# A nanobody against 8-oxo-dGTP diphosphatase

A phenylalanine in a loop of the target, 8-oxo-dGTP diphosphatase from Halodesulfovibrio, lies among side chains from all three CDRs of the starting nanobody. Every structure and binding outcome here is predicted by computation, and none is measured.

Target sequence: MKKAITVVAGIVWDGERYLAARRPANAPFGGFWEFPGGKIEPGETPEAALVREFQEELDITPTEWKYWQTLTHEYEELIVTLLFFHITAFEGTLIPQEGHTVQWVMPHEACELDFLKADIPIVQALTTLA

Starting nanobody: QVQLVETGGGLVQAGGSLRLSCAASGNIIRYLPMGWFRQAPGKQRELVAAISSDDITSYADSVKGRFTISRDNTKGSVYLQMNSLKPEDTAVYYCAAFWPLGFDDLVDYWGRGTQVTVSS

Backbone model:
């Protein structure tokens, strides 16, 4: 039986810019860029996971979001399902809790950042939002 | 079910070398980043080295220039060549497979660990 993992990720918007986060130097692949998020816990809805992860990682509470799309990566031993949400409002002061450096970027600027390979299709898709 | 089995640990004098191996069952090594982590007594587990499926590597500052991570997709194995060993490298070394997505690396596959002891 193949293991299945479901992950939520959030694209936090401030106007036409969104939040990009750079992995801390002491993390695996430090210096690469990514979107905030994490694994959905047993019994947790995707929306509850989104709120929990952003509280844990950035000390903010999303208050307005919209499901955007799902990416599924299937391997022989593992299925990873990524649920991406747009986050358009939040409460709190955004303070990275895990050593990330953050930057607000235009979608086209993000293409110049070294995002993790799994996130590149998302970065590219965000350049074409109408 | 995926299993990761580390071998190659042992006792070595400072300045010596060891080569750790991690055998992965299944094919995940071909698709997922793999890494070595270590934990000394009373310390938190820390990254040592990681290698992506397309051979991008990263290293903790404390081991750069001394340790080299590599993999052999044909054998399903990941290696850590550890040169110029120091007493502070003494730890249990763990092999891991993970998905670096979100701020939580999804480290769902851990080996049982192999002890490395560096005497002064």

That phenylalanine is the target's Phe29. Numbering runs sequentially along each chain, without an antibody scheme. Each variant puts substitutions into the working design, the best nanobody so far, and is compared with it.

## Around the target's Phe29 loop

Modeling suggests that with F98Y and L106N, both in CDR3, the binder loses much of its affinity. Binder Phe98 rests against the target's Pro28 and Phe29, and Leu106 against its Lys39. Both substitutions add polarity to these contacts, but the variant has no reliable pose, and neither can be singled out.

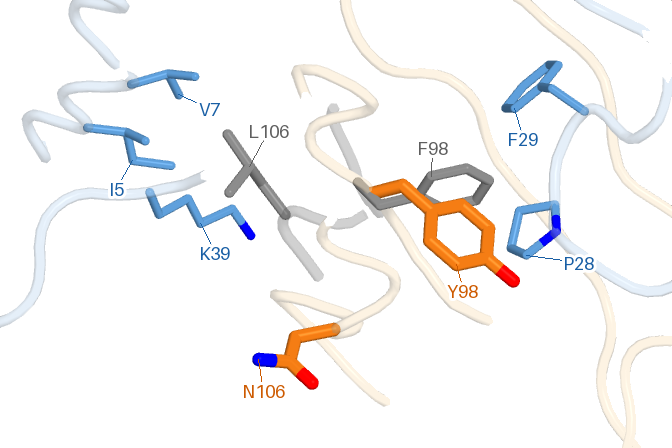
F98Y and L106N near target Ile5, Val7, Pro28, Phe29 and Lys39, with old side chains gray, new ones orange and target residues blue. These views use one predicted model apiece and draw its polar contacts as dashes; the text counts only contacts that most of the models share.

The D105Q mutant, changed in CDR3, is expected to bind far less avidly than the working design. Binder Asp105 forms a salt bridge with the target's Arg23 and touches its Pro28. Glutamine is longer and neutral, and no dependable pose emerges, which suggests that the charge pair matters.

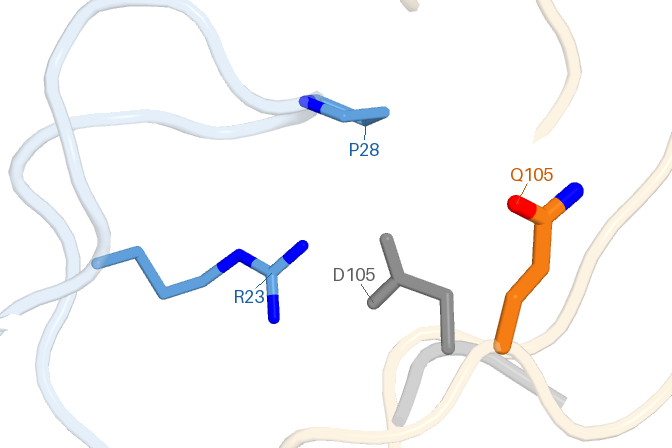
D105Q with target Arg23 and Pro28.

With I51A and S58A in CDR2, predicted affinity falls sharply. Binder Ile51 only grazes the target's Phe29, whereas Ser58 lies against it and hydrogen-bonds to its backbone. Alanine cannot make that bond, though trimming Ile51 could also unsettle CDR2. The variant's placement is uncertain.

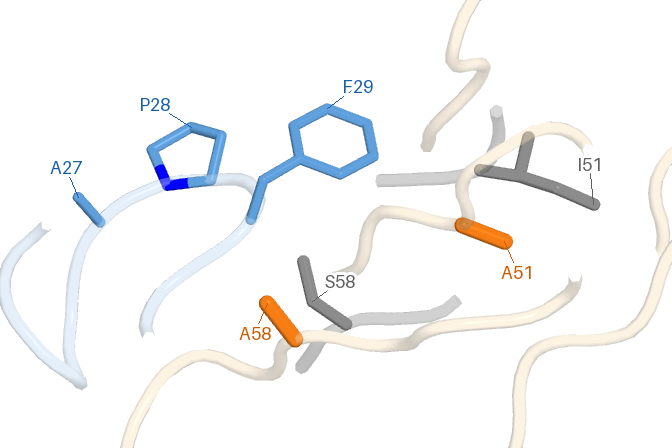
S58A and I51A with target Ala27, Pro28 and Phe29.

## CDR3 and the target's strands

The predicted effect of D108F in CDR3 is much stronger binding. Binder Asp108 touches the target's Lys3 and Ile5 and pairs with its Lys39. Phenylalanine gives up that salt bridge but keeps the other contacts, reaches the target's Leu78 and Val80, and adds a backbone hydrogen bond to Lys3. Covering this hydrophobic patch appears to be worth more than the charge pair. The variant becomes the working design.

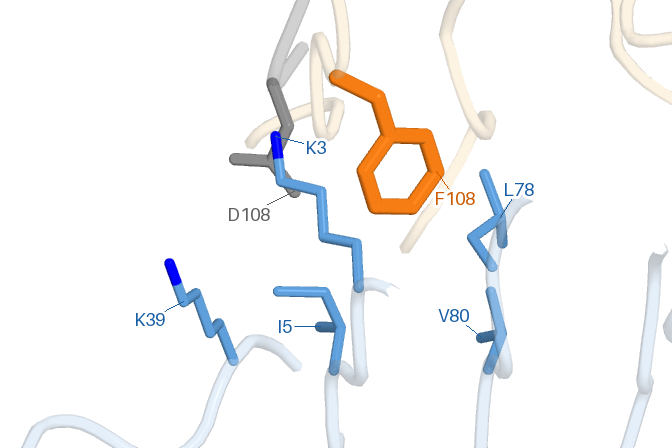
D108F with target Lys3, Ile5, Lys39, Leu78 and Val80.

Modeling suggests that F98D in CDR3 costs the binder much of its affinity. A small carboxylate replaces the ring that covers the target's Pro28 and Phe29, and no convincing pose remains. These nonpolar neighbors probably offer nothing to offset burying a charge.

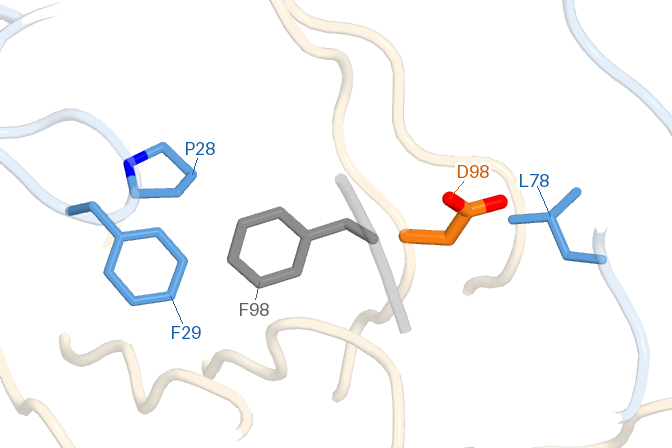
F98D with target Pro28, Phe29 and Leu78.

The mutant carrying D54Q in CDR2 and L106Y in CDR3 is expected to bind about as well as the working design. Binder Gln54 still touches the target's Lys117 but loses the aspartate's salt bridge, while Tyr106 keeps the contact with target Lys39 and extends to Ile5. The substitutions may each be neutral, or may cancel. Neither is kept.

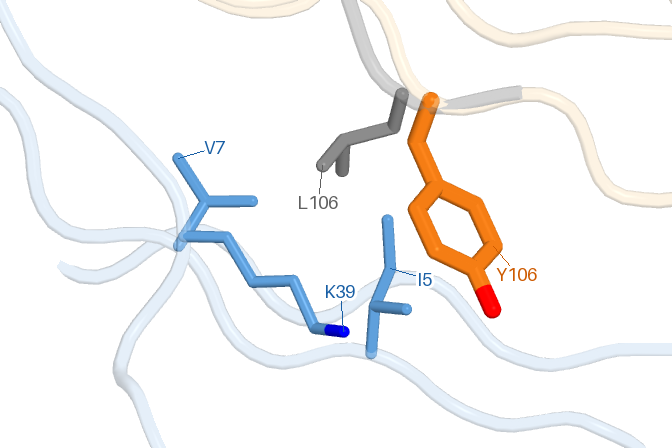
L106Y with target Ile5, Val7 and Lys39.

With S52I in CDR2 and L106M in CDR3, computed affinity drops steeply, and the pose is unreliable. Binder Ser52 adjoins the target's Phe29, where branched isoleucine may not fit. Methionine for the leucine beside target Lys39 looks milder, but the effects are not separated.

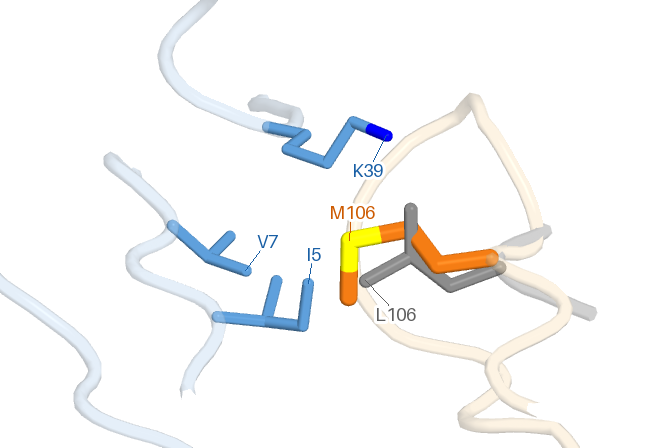
L106M with target Ile5, Val7 and Lys39.

## The Phe29 loop and the acidic helix

The expected effect of A50L in CDR2 and F103N in CDR3 is far weaker binding. Binder Ala50 sits against the target's Phe29, and Phe103 fills a pocket lined by target Ala21, Pro36, Glu57, Leu58, Glu98 and His100. Leucine could crowd the first site and asparagine underfill the second, though no trustworthy pose is available to check this.

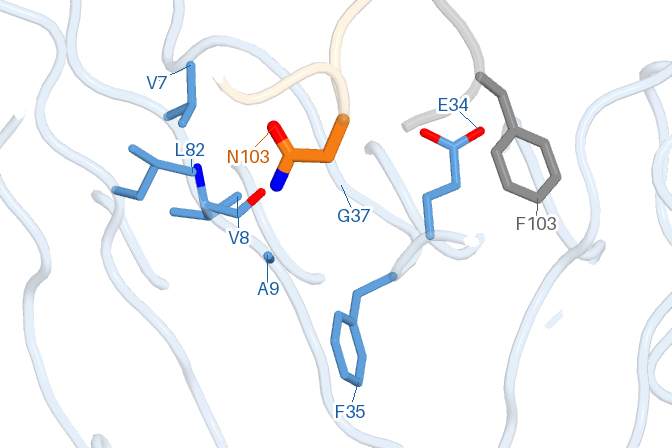
F103N, laid onto the earlier design's pose, with target Val7, Val8, Ala9, Glu34, Phe35, Gly37 and Leu82.

Modeling suggests that with S58A in CDR2 and G102S in CDR3, the binder loses a great deal of affinity. Binder Ala58 lacks the hydrogen bond to target Phe29 and only brushes that loop. Ser102 keeps glycine's backbone bond to target Arg23, loses the one to Glu34, and gains a bond to the Phe35 backbone and contact with Pro36 and Gly37. Both variants containing S58A fare poorly, which casts suspicion on it without isolating it.

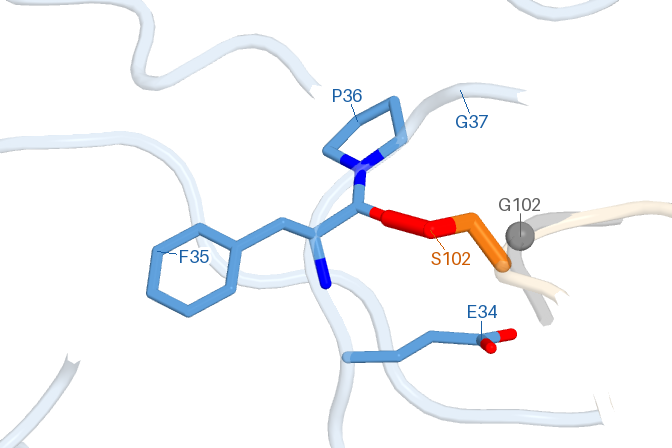
G102S with target Glu34, Phe35, Pro36 and Gly37.

The mutant with P33S in CDR1 and D104R in CDR3 is predicted to bind more avidly than the working design. Binder Ser33 touches the target's Phe29, as proline did. Asp104 has no stable partner, whereas Arg104 forms salt bridges with target Glu53, Glu56 and Glu98, despite approaching the target's Arg52. Matching this acidic patch is a plausible source of the gain, though P33S may contribute. Both are carried forward.

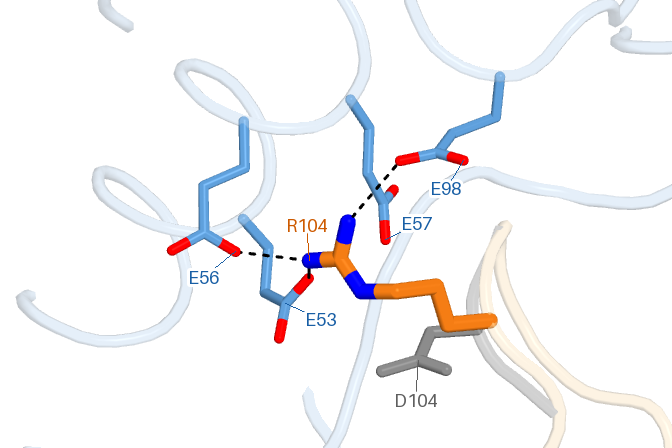
D104R with target Glu53, Glu56, Glu57 and Glu98.

## The Tyr75 face, CDR2 and the pocket

With R30S in CDR1 and W99L in CDR3, predicted affinity rises. Neither arginine nor serine at binder position 30 steadily touches the target. Trp99 contacts target His73, Tyr75, Val80 and Ala118, while Leu99 merely skims Val80, and CDR1 loses some contact with target Glu77. Small gains elsewhere, binder Ala50 with target Pro28 and binder Phe103 with target Glu34, do not clearly explain the result. Both substitutions join the working design.

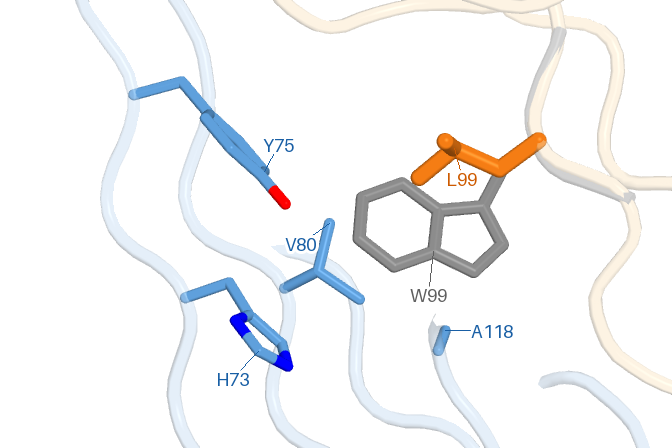
W99L with target His73, Tyr75, Val80 and Ala118.

The computed effect of I51W and S52I in CDR2 is much weaker binding. Both add bulk near the target's Phe29, and the variant cannot be placed with confidence. This echoes the earlier S52I variant and is consistent with limited room there.

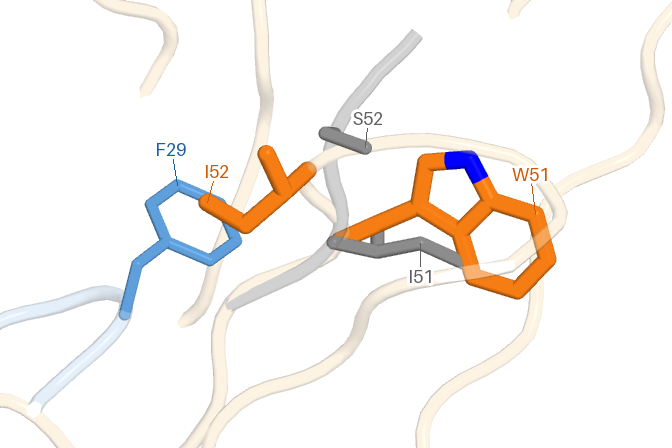
S52I and I51W, laid onto the earlier design's pose, with target Phe29.

Modeling suggests that with Y31R in CDR1 and L99Y in CDR3, the binder loses affinity heavily. Binder Tyr31 lies against target Tyr75 and Leu78 and hydrogen-bonds to the Glu77 backbone. Arginine retains Tyr75 but leaves Leu78 and bonds to the Glu74 backbone instead. Binder Tyr99 hydrogen-bonds to target His73 and reaches Leu82 and Ala118, so added contacts evidently do not guarantee a gain.

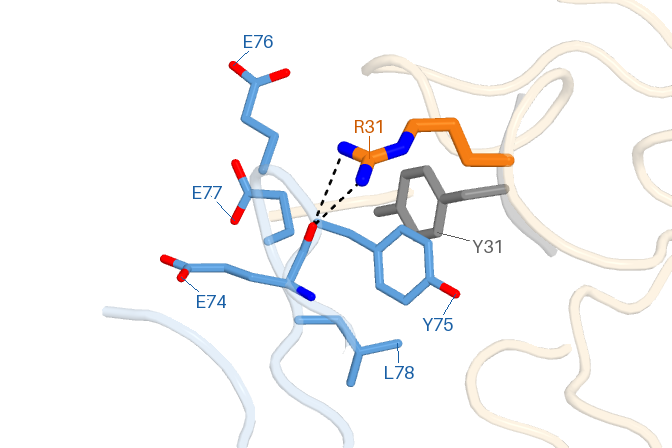
Y31R with target Glu74, Tyr75, Glu76, Glu77 and Leu78.

The mutant with S52R in CDR2 and F103V in CDR3 is expected to bind far less avidly. Binder Arg52 still touches target Phe29, but nearby Asp54 loses its salt bridge to target Lys117. Binder Val103 reaches only the target's Glu57, Glu98 and His100, leaving Ala21, Glu34, Pro36 and Leu58. Either change could account for the loss.

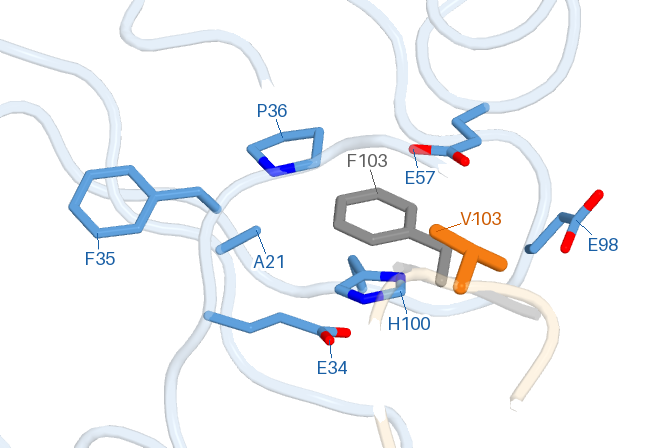
F103V with target Ala21, Glu34, Phe35, Pro36, Glu57, Glu98 and His100.

With L32T in CDR1, predicted affinity stays about where it was. Leucine and threonine both make only glancing contact with the target's Leu78, so this position seems peripheral. The working design keeps leucine.

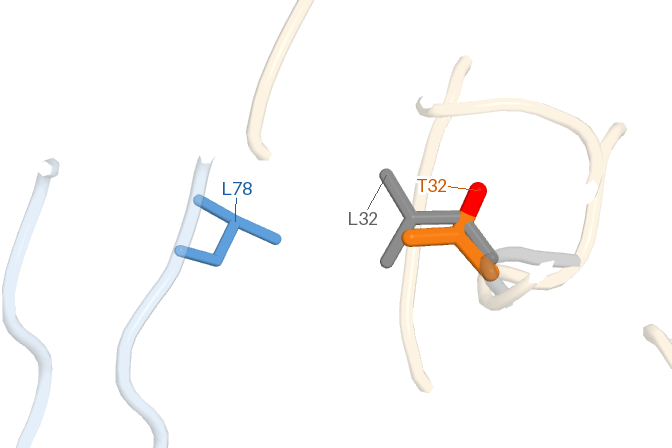
L32T with target Leu78.

The predicted effect of F103I in CDR3 is weaker binding. Isoleucine retains the target's Pro36, Glu57, Glu98 and His100 but misses Ala21, Glu34 and Leu58, and the backbone hydrogen bond shifts from target Glu57 to Gly37. Since this substitution stands alone, it suggests that the pocket rewards the ring's reach as well as its hydrophobicity.

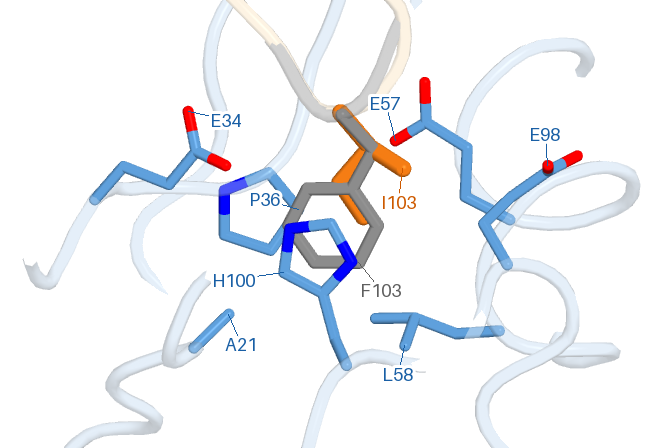
F103I with target Ala21, Glu34, Pro36, Glu57, Leu58, Glu98 and His100.

Modeling suggests that Y31R in CDR1 together with F98W in CDR3 greatly reduces affinity. Binder Arg31 keeps only target Tyr75, losing Leu78 and the bond to Glu77. The larger Trp98 touches target Pro28 but no longer Phe29. Each gives up nonpolar contact, and their shares of the loss are unknown.

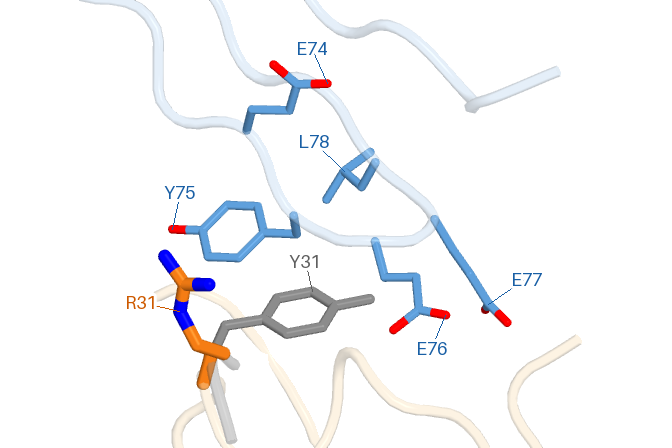
Y31R with target Glu74, Tyr75, Glu76, Glu77 and Leu78.

## The whole interface

The best design carries R30S, P33S, W99L, D104R and D108F. It has a confidently modelled interface and is predicted to bind far more strongly than the starting nanobody.

Final sequence: QVQLVETGGGLVQAGGSLRLSCAASGNIISYLSMGWFRQAPGKQRELVAAISSDDITSYADSVKGRFTISRDNTKGSVYLQMNSLKPEDTAVYYCAAFLPLGFRDLVFYWGRGTQVTVSS

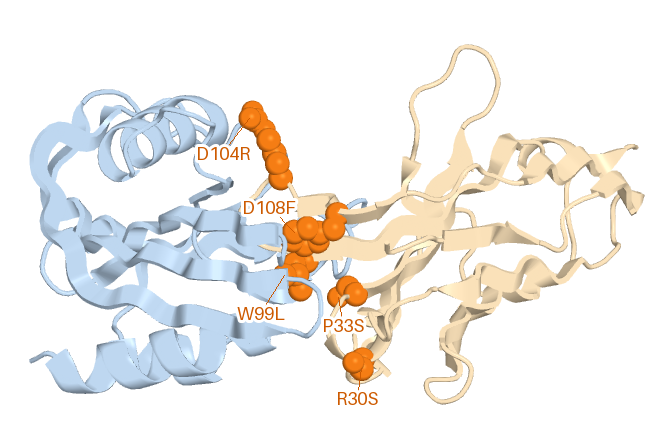
The final complex, with the target pale blue, the binder pale orange and side chains that differ from the start as orange spheres.

The predictions favor a binder that encloses the target's Pro28 and Phe29 with phenylalanine at position 98 and small side chains at 50, 52 and 58, the last able to hydrogen-bond to the loop's backbone. They favor phenylalanine at 103 to fill the pocket, and at 108 to cover target Ile5 and Leu78. Binder Asp105 complements target Arg23, while Arg104 suits target Glu56 and Glu98, and Tyr31 suits target Tyr75 and Leu78. Binder position 32 tolerates threonine, and 99 needs no aromatic ring.

Single substitutions argue against putting aspartate at binder position 98, neutralizing 105 or shrinking 103. More tentatively, since the evidence comes from paired substitutions, the predictions disfavor added bulk in CDR2 beside target Phe29, loss of the binder's Ser58 hydroxyl, and arginine at position 31.